Designing a minibinder against a thioredoxin family protein

The target, a thioredoxin family protein from a Lentisphaerota bacterium: MSGLVHGMKWCAAVVLLTASLGAAESAGWITNFEEAKKIAAEKKLPILMDFSGSDWCIWCQRLDSEVFAQKAFQDYAKDNLVLFLADFPMRAKQPDALKNQNRQLQSIYRVSGYPTVILVSAQGDELARTGYVRGGADAYVEHLKGLLSGRKSNAAGR

The starting design, an 83-residue minibinder: QNHLSKEEQIEQIIEELEDNEEKMEMMVPQYIKDLKIAKEFLEEGDLDELKLYRKIGEKILKQLQDLDKEFLEILKKAQEVLQ

Predicted structure:
């Protein structure tokens, strides 16, 4: 009797379940906006909405790699933001419900370019908006802090 | 096989046109914004940023050219259906 083969089989099942359960929550980016608002209300945190074009938008891809994927941003976001992604791919397929949600949010918040980053309250009220800003993750965190503390755009994103 | 009615074919083509239009509406403003920002860096004499914006602009232009080719193929299909 091989407990190792049994253990490998269960490890694969655990990995699959963990990916299903934790992909949205443990990855830090939520794709259901009603869920994001619920979590934001529970934690008393604002929501960062990233309106993105994951498979075509060059500036979105740079924002992801230079800021959102970096430890400095992730450390700040863990205790200060609920992260929400509204993706608008050109090649990748999306479930109709997700596509319809994102189109409605784009209309509600009057998004006209990508990336558009919008800071909203747990109730969905817009607090500030920005876009891609050069300078890396540390600079972007300071930029977000400025937007949240003053509710003013002192240095415009490009 | 073209088992769709003329009206069904026209409806499908309209959906393809609307999809192509939506993609253009997302990308063209990005290109124009990058041009305006590149002009600002030229005024500042920032060669490194100009090189970056040129490289990015070449990628965006390729994407726009692909969308334009798709648009023209859709129009060709529409012309055949209407004849």
């Amino acid at each position: 009797m091989s407990g190792l083969v049994h253990g490998m089989k269960w490890c694969a099942a655990v990995v699959l379940l963990t990916a299903s359960l934790g992909a949205a929550e443990s990855a830090g980016w939520i794709t259901n906006f009603e869920e994001a608002k619920k979590i934001a209300a529970e934690k008393k945190l604002p929501i960062l909405m990233d309106f993105s074009g994951s498979d075509w938008c060059i500036w979105c891809q740079r924002l992801d790699s230079e800021v959102f994927a970096q430890k400095a941003f992730q450390d700040y976001a863990k205790d200060n933001l609920v992260l929400f992604l509204a993706d608008f791919p050109m090649r990748a397929k999306q479930p109709d419900a997700l596509k319809n949600q994102n189109r409605q949010l784009q209309s509600i918040y009057r998004v006209s370019g990508y990336p558009t980053v919008i800071l909203v309250s747990a109730q969905g009220d817009e607090l500030a908006r920005t876009g891609y800003v050069r300078g890396g993750a540390d600079a972007y965190v300071e930029h977000l802090k400025g937007l949240l503390s003053g509710r003013k755009s002192n240095a415009a994103g490009r | 096989q073209n088992h769709l009615s003329k009206e069904e074919q026209i409806e499908q083509i309209i959906e393809e046109l609307e999809d192509n239009e939506e993609k253009m509406e997302m990308m063209v403003p990005q290109y124009i914004k990058d041009l305006k920002i590149a002009k600002e860096f030229l005024e500042e004499g920032d060669l490194d940023e100009l090189k970056l914006y040129r490289k990015i602009g070449e990628k965006i232009l390729k994407q726009l050219q692909d969308l334009d080719k798709e648009f023209l193929e859709i129009l060709k299909k529409a012309q055949e259906v209407l004849q």

The site centers on target Trp56, Ile58, Trp59 and Tyr114, with Met90 nearby and the positive charges of Arg103, Arg134 and Arg158 around them. The binder meets it with two helices, the first supplying most of the contacts. Every structure here is a model, and every verdict on binding is computed rather than measured. Each step edits the current lead, initially the starting design, and is compared with it.

Problem. What does P29N do in the binder's first helix?

Solution. The design is predicted to bind better and becomes the current lead. Asn29, like the proline, only grazes target Ser112. The pose shifts, bringing binder Lys33 against target Gly113 and costing binder Asp34 its hydrogen bond to target Trp59. Proline disrupts helical hydrogen bonding, so the benefit may come from a more relaxed backbone.

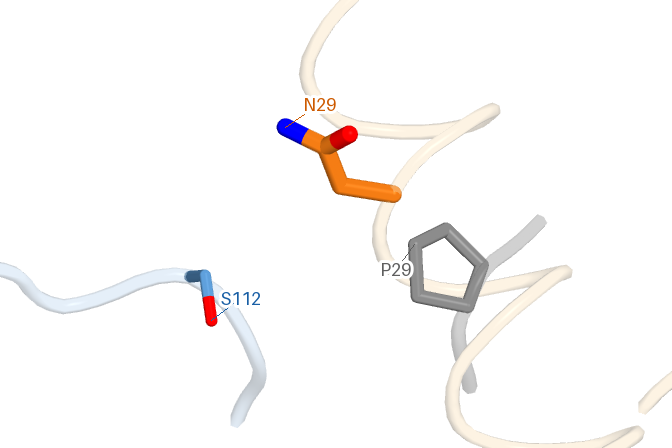
P29N near target Ser112, with the old side chain gray, the new one orange and target residues blue. These views use one predicted model apiece and draw its polar contacts as dashes; a bond that most other predictions lack is treated as absent in the text.

Problem. One turn along, how does K33Y fare?

Solution. Predicted binding is about the same, so Lys33 stays. The tyrosine keeps the lysine's contact with target Gly113 but not its hydrogen bond to the Tyr114 backbone, and binder Ile37 and Phe41 leave target Arg158. These losses do not explain the even result.

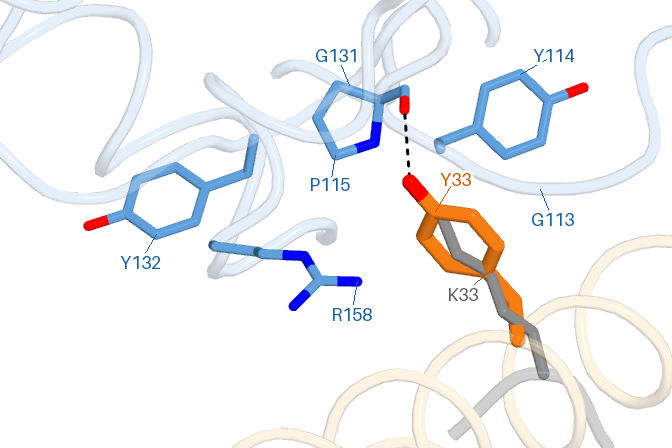
K33Y with target Gly113, Tyr114, Pro115 and Arg158.

Problem. What follows from K23R, which exchanges positive side chains in the first helix?

Solution. This design is predicted to bind worse and is dropped. Both side chains rest against target Met90, but only lysine hydrogen-bonds to its backbone. Arginine's broad tip probably fits less well, and a new bond from binder Lys33 to the target Pro115 backbone does not compensate.

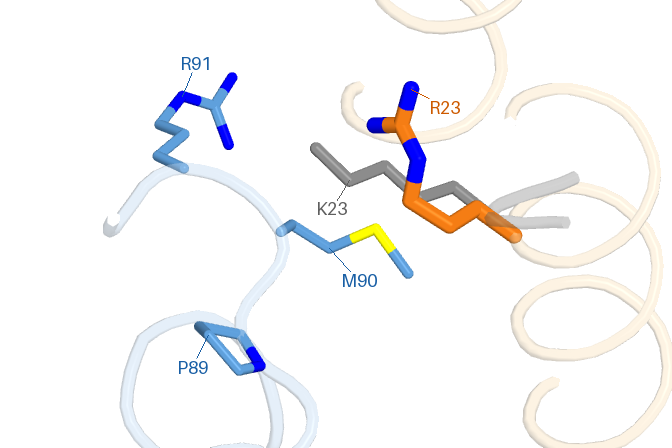
K23R beside target Pro89, Met90 and Arg91.

Problem. How does L67F, in the second helix, compare?

Solution. The prediction is essentially unchanged, and Leu67 remains. Leucine touches target Met90, while the larger ring also reaches Arg91. Binder Met26 gains contact with target Met90, and binder Glu70 forms a salt bridge with target Arg91. Extra contact at this edge apparently adds little.

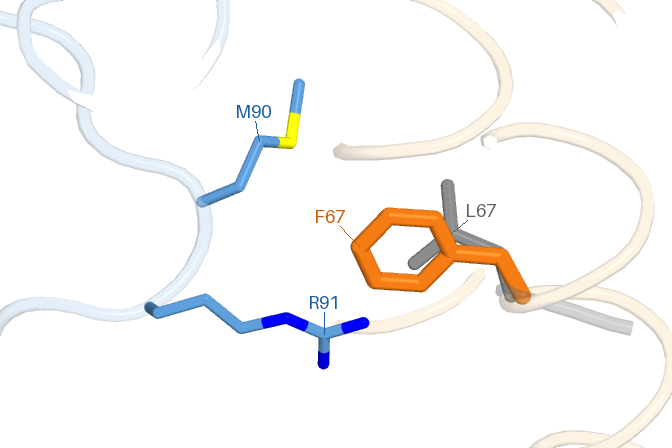
L67F beside target Met90 and Arg91.

Problem. What happens with I37G in the first helix and Y53R in the second?

Solution. The pair is predicted to bind about as well as the current lead and is not kept. Glycine gives up the isoleucine's contact with target Arg158, which binder Phe41 also loses. Arg53 lies against target Trp59, as the tyrosine does. The edits could each be neutral or could offset each other.

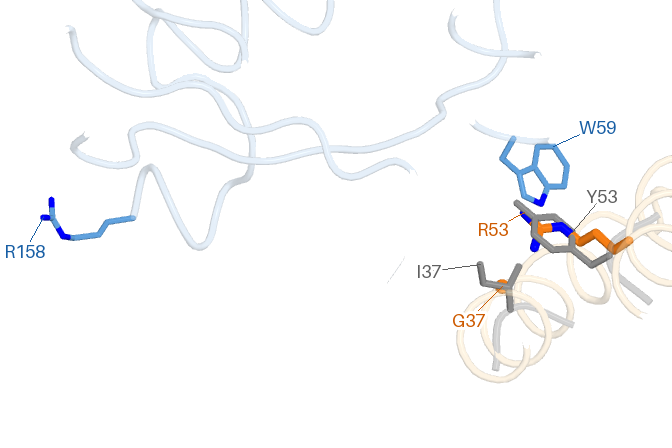
Y53R and I37G with target Trp59 and Arg158.

Problem. What does Y53A do on its own?

Solution. It is predicted to bind better and becomes the current lead. Alanine still touches target Trp59. Binder Met26 reaches target Met90, while binder Lys33 meets target Tyr114 and hydrogen-bonds to the Pro115 backbone. Binder Glu49 loses its salt bridge to target Arg134, and binder Leu52 leaves target Trp59. Removing the ring may let the first helix settle more closely.

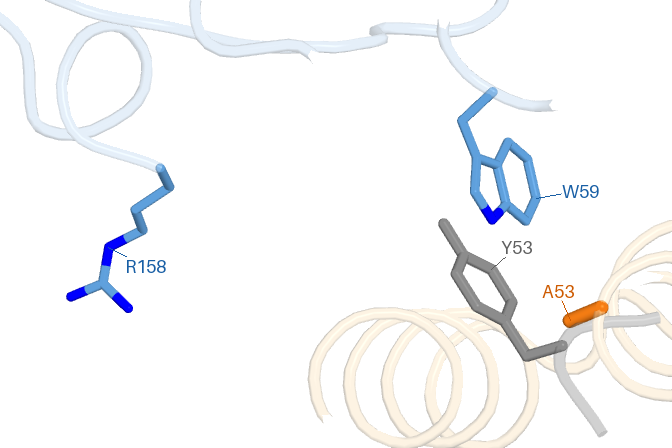
Y53A with target Trp59 and Arg158.

Problem. What if D34N, in the first helix, comes with A53Y?

Solution. The result is predicted to bind worse, so neither edit stays. Asn34 loses the hydrogen bond to target Trp59 that the current lead's aspartate makes. Tyr53 touches and hydrogen-bonds to that tryptophan, but binder Ile37 and Phe41 come away from it. This fits the idea that tyrosine crowds the first helix, though D34N may share the blame.

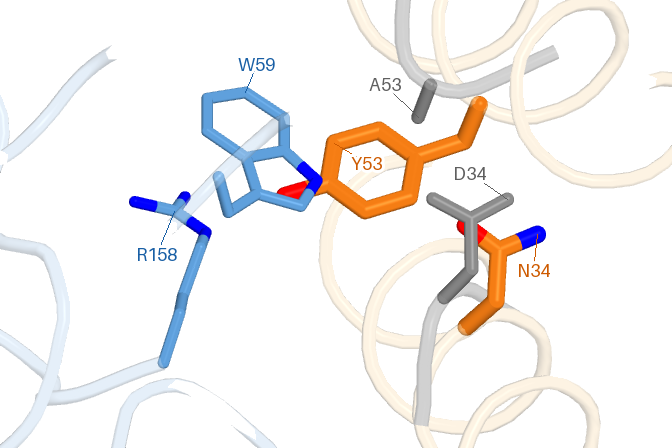
A53Y and D34N with target Trp59 and Arg158.

Problem. How do I37G and F41W, a turn apart, work together?

Solution. They are predicted to bind worse and are discarded. Gly37 loses the isoleucine's contact with target Trp59. Trp41 keeps the phenylalanine's contact there but not the one with target Arg134. Despite new salt bridges elsewhere, a larger ring seems unable to replace the original pair.

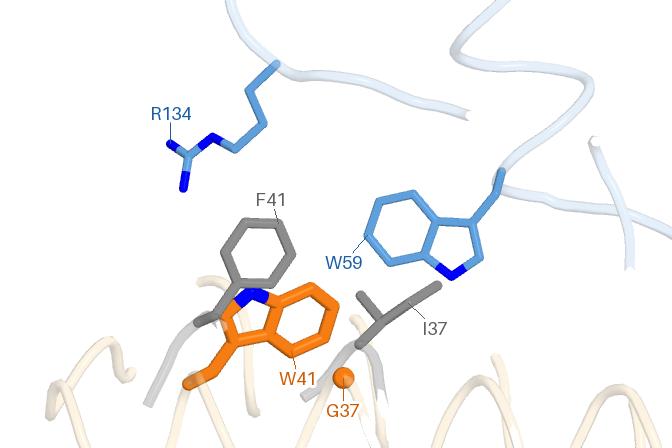
F41W and I37G with target Trp59 and Arg134.

Problem. What comes of the neighboring edits N29S and Q30H?

Solution. This design is predicted to bind far worse and is set aside. Position 29 still only brushes target Ser112. Gln30 lies against target Trp56 and Tyr114 and hydrogen-bonds to the Tyr114 backbone, whereas histidine touches Trp56 and Cys57 without that bond. Binder Asp19 also loses its salt bridge to target Lys99. Losing the glutamine is the likelier cause, though it is not tested alone.

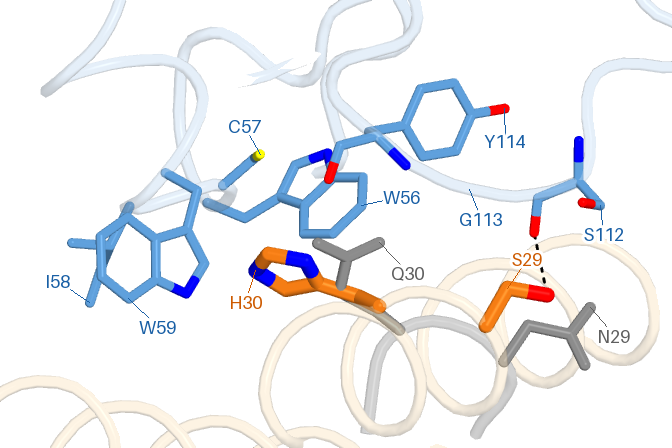
Q30H and N29S with target Trp56, Cys57, Ser112 and Tyr114.

Problem. What is the effect of shortening an acid in the second helix with E49D?

Solution. The edit is predicted to weaken binding, so Glu49 stays. Glutamate forms a salt bridge with target Arg62, while aspartate pairs with Arg134 instead. The charge is the same, which suggests that reach and choice of partner matter.

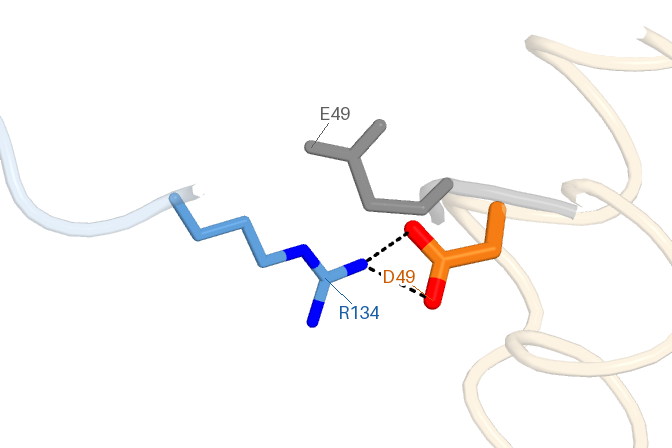
E49D near target Arg134, with the old binder laid onto the new pose.

Problem. How do Q30L and F41L fare in the first helix?

Solution. Together they are predicted to bind far worse, and both are dropped. Leu30 touches target Trp56, Cys57 and Trp59, but its hydrocarbon side chain cannot make the glutamine's bond to Tyr114. Leu41 leaves target Trp59 and only skims Arg134. Binder Lys33 also loses its hold on target Gly113 and Pro115. As with histidine, lost backbone bonding is a plausible cause, though F41L may contribute.

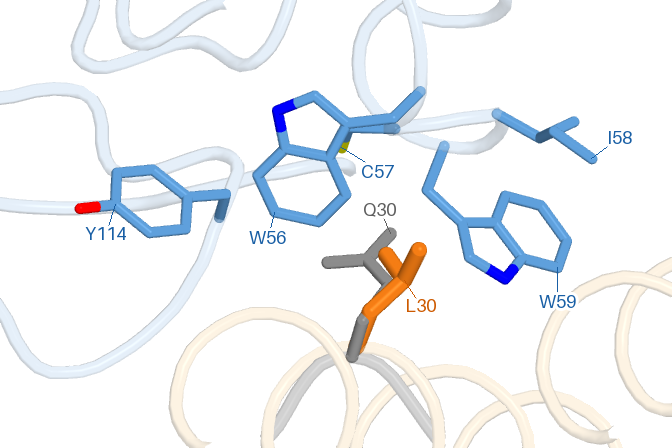
Q30L with target Trp56, Cys57, Trp59 and Tyr114, the old binder laid onto the new pose.

Problem. What does K33S change?

Solution. The design is predicted to bind far worse, and Lys33 is retained. Lysine stretches along target Gly113 and Tyr114 and hydrogen-bonds to the Pro115 backbone. Serine hardly reaches this loop, and binder Asp19 again parts from target Lys99. Since tyrosine is tolerated in an earlier lead, size may matter here more than charge.

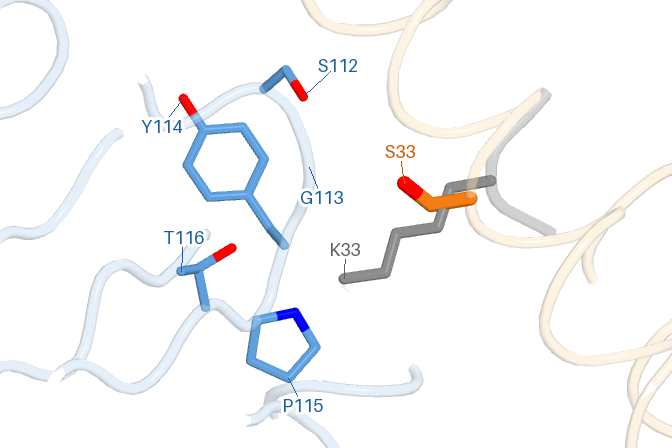
K33S beside the target stretch from Ser112 to Thr116.

Problem. What results from combining I37G with F41A?

Solution. This pair is predicted to bind worse and is not carried forward. Neither small residue keeps a steady contact, so target Trp59 loses both the isoleucine and the phenylalanine, along with its hydrogen bond from binder Asp34. Binder Glu49 moves against the tryptophan but is probably a poor substitute for that nonpolar cover.

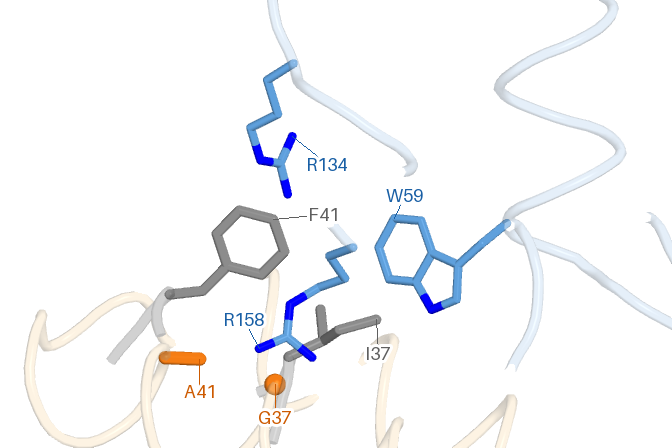
F41A and I37G with target Trp59, Arg134 and Arg158.

Problem. How do L52F and I56V, a turn apart in the second helix, compare?

Solution. They are predicted to bind better, and the design becomes the current lead. Leu52 touches only target Arg62, while phenylalanine also spans Ile58 and Trp59. Binder Val56 keeps the isoleucine's contacts with target Ile58 and Trp59. The ring plausibly covers more nonpolar surface while valine makes room, but neither edit is tested alone.

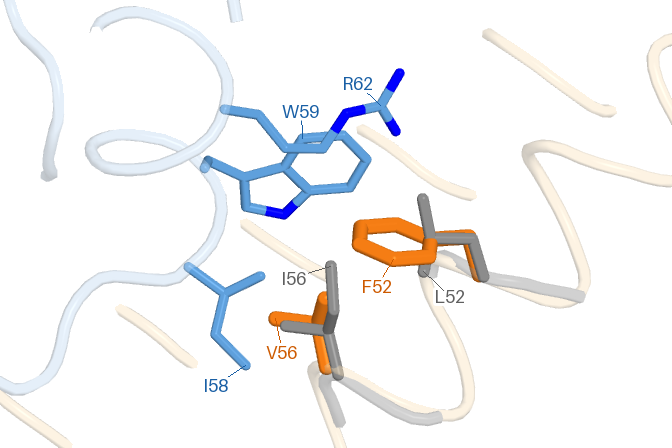
L52F and I56V with target Ile58, Trp59 and Arg62.

Problem. What happens with D19E in the first helix and F52E in the second?

Solution. The design is predicted to bind worse, so the current lead stands. Glu19 loses the aspartate's salt bridge to target Lys99. Glu52 still touches target Arg62, without forming a salt bridge, and gives up Ile58 and Trp59. A charged side chain probably suits that nonpolar patch poorly, though either edit could account for the decline.

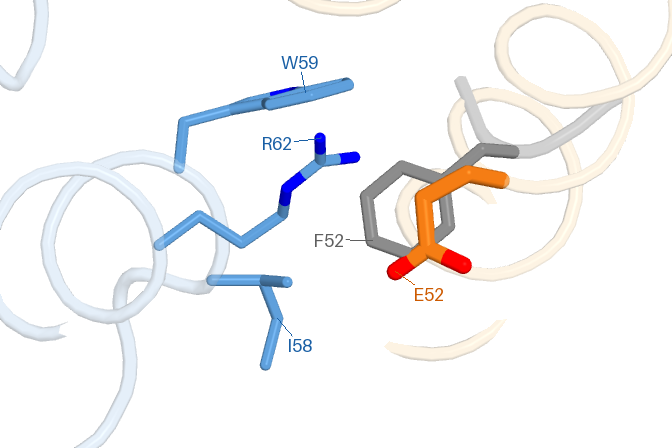
F52E with target Ile58, Trp59 and Arg62.

The best design overall carries P29N, Y53A, L52F and I56V. Its interface is confidently modeled, and it is predicted to bind far better than the start.

Its sequence: QNHLSKEEQIEQIIEELEDNEEKMEMMVNQYIKDLKIAKEFLEEGDLDELKFARKVGEKILKQLQDLDKEFLEILKKAQEVLQ

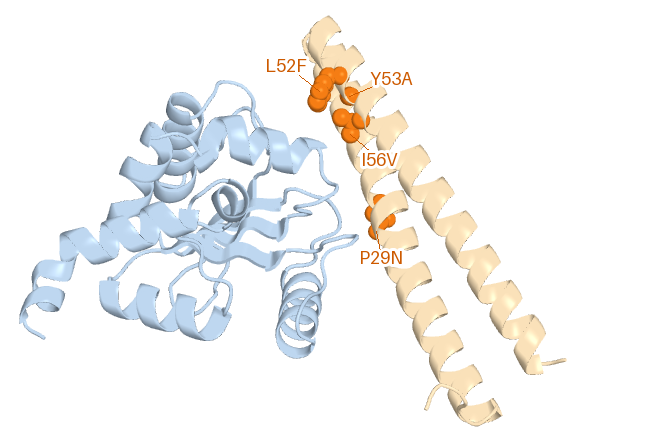
The final complex, with the target pale blue, the binder pale orange and side chains that differ from the start as orange spheres.

What does this target want from a binder? The predictions favor nonpolar cover for target Ile58 and Trp59, supplied by binder Ile37, Phe41, Phe52 and Val56, with Asp34 hydrogen-bonding to the tryptophan and a small residue at position 53. Binder Met26 and Met27 cover target Trp56.

They also favor long polar side chains that reach the target's backbone: binder Gln30 to Tyr114, Lys33 to Pro115 and Lys23 to Met90. Around the rim, binder Asp19 pairs with target Lys99, Glu22 with Arg103 and Glu49 with Arg62, while binder Glu40, Glu44 and Asp46 serve target Arg134 and Arg158.

In the binder, the predictions argue against proline at 29, arginine at 23, serine at 33, tyrosine at 53 and aspartate at 49. Less certainly, because these come from paired edits, they argue against replacing Gln30, stripping positions 37 and 41 together, or putting an acid at 52.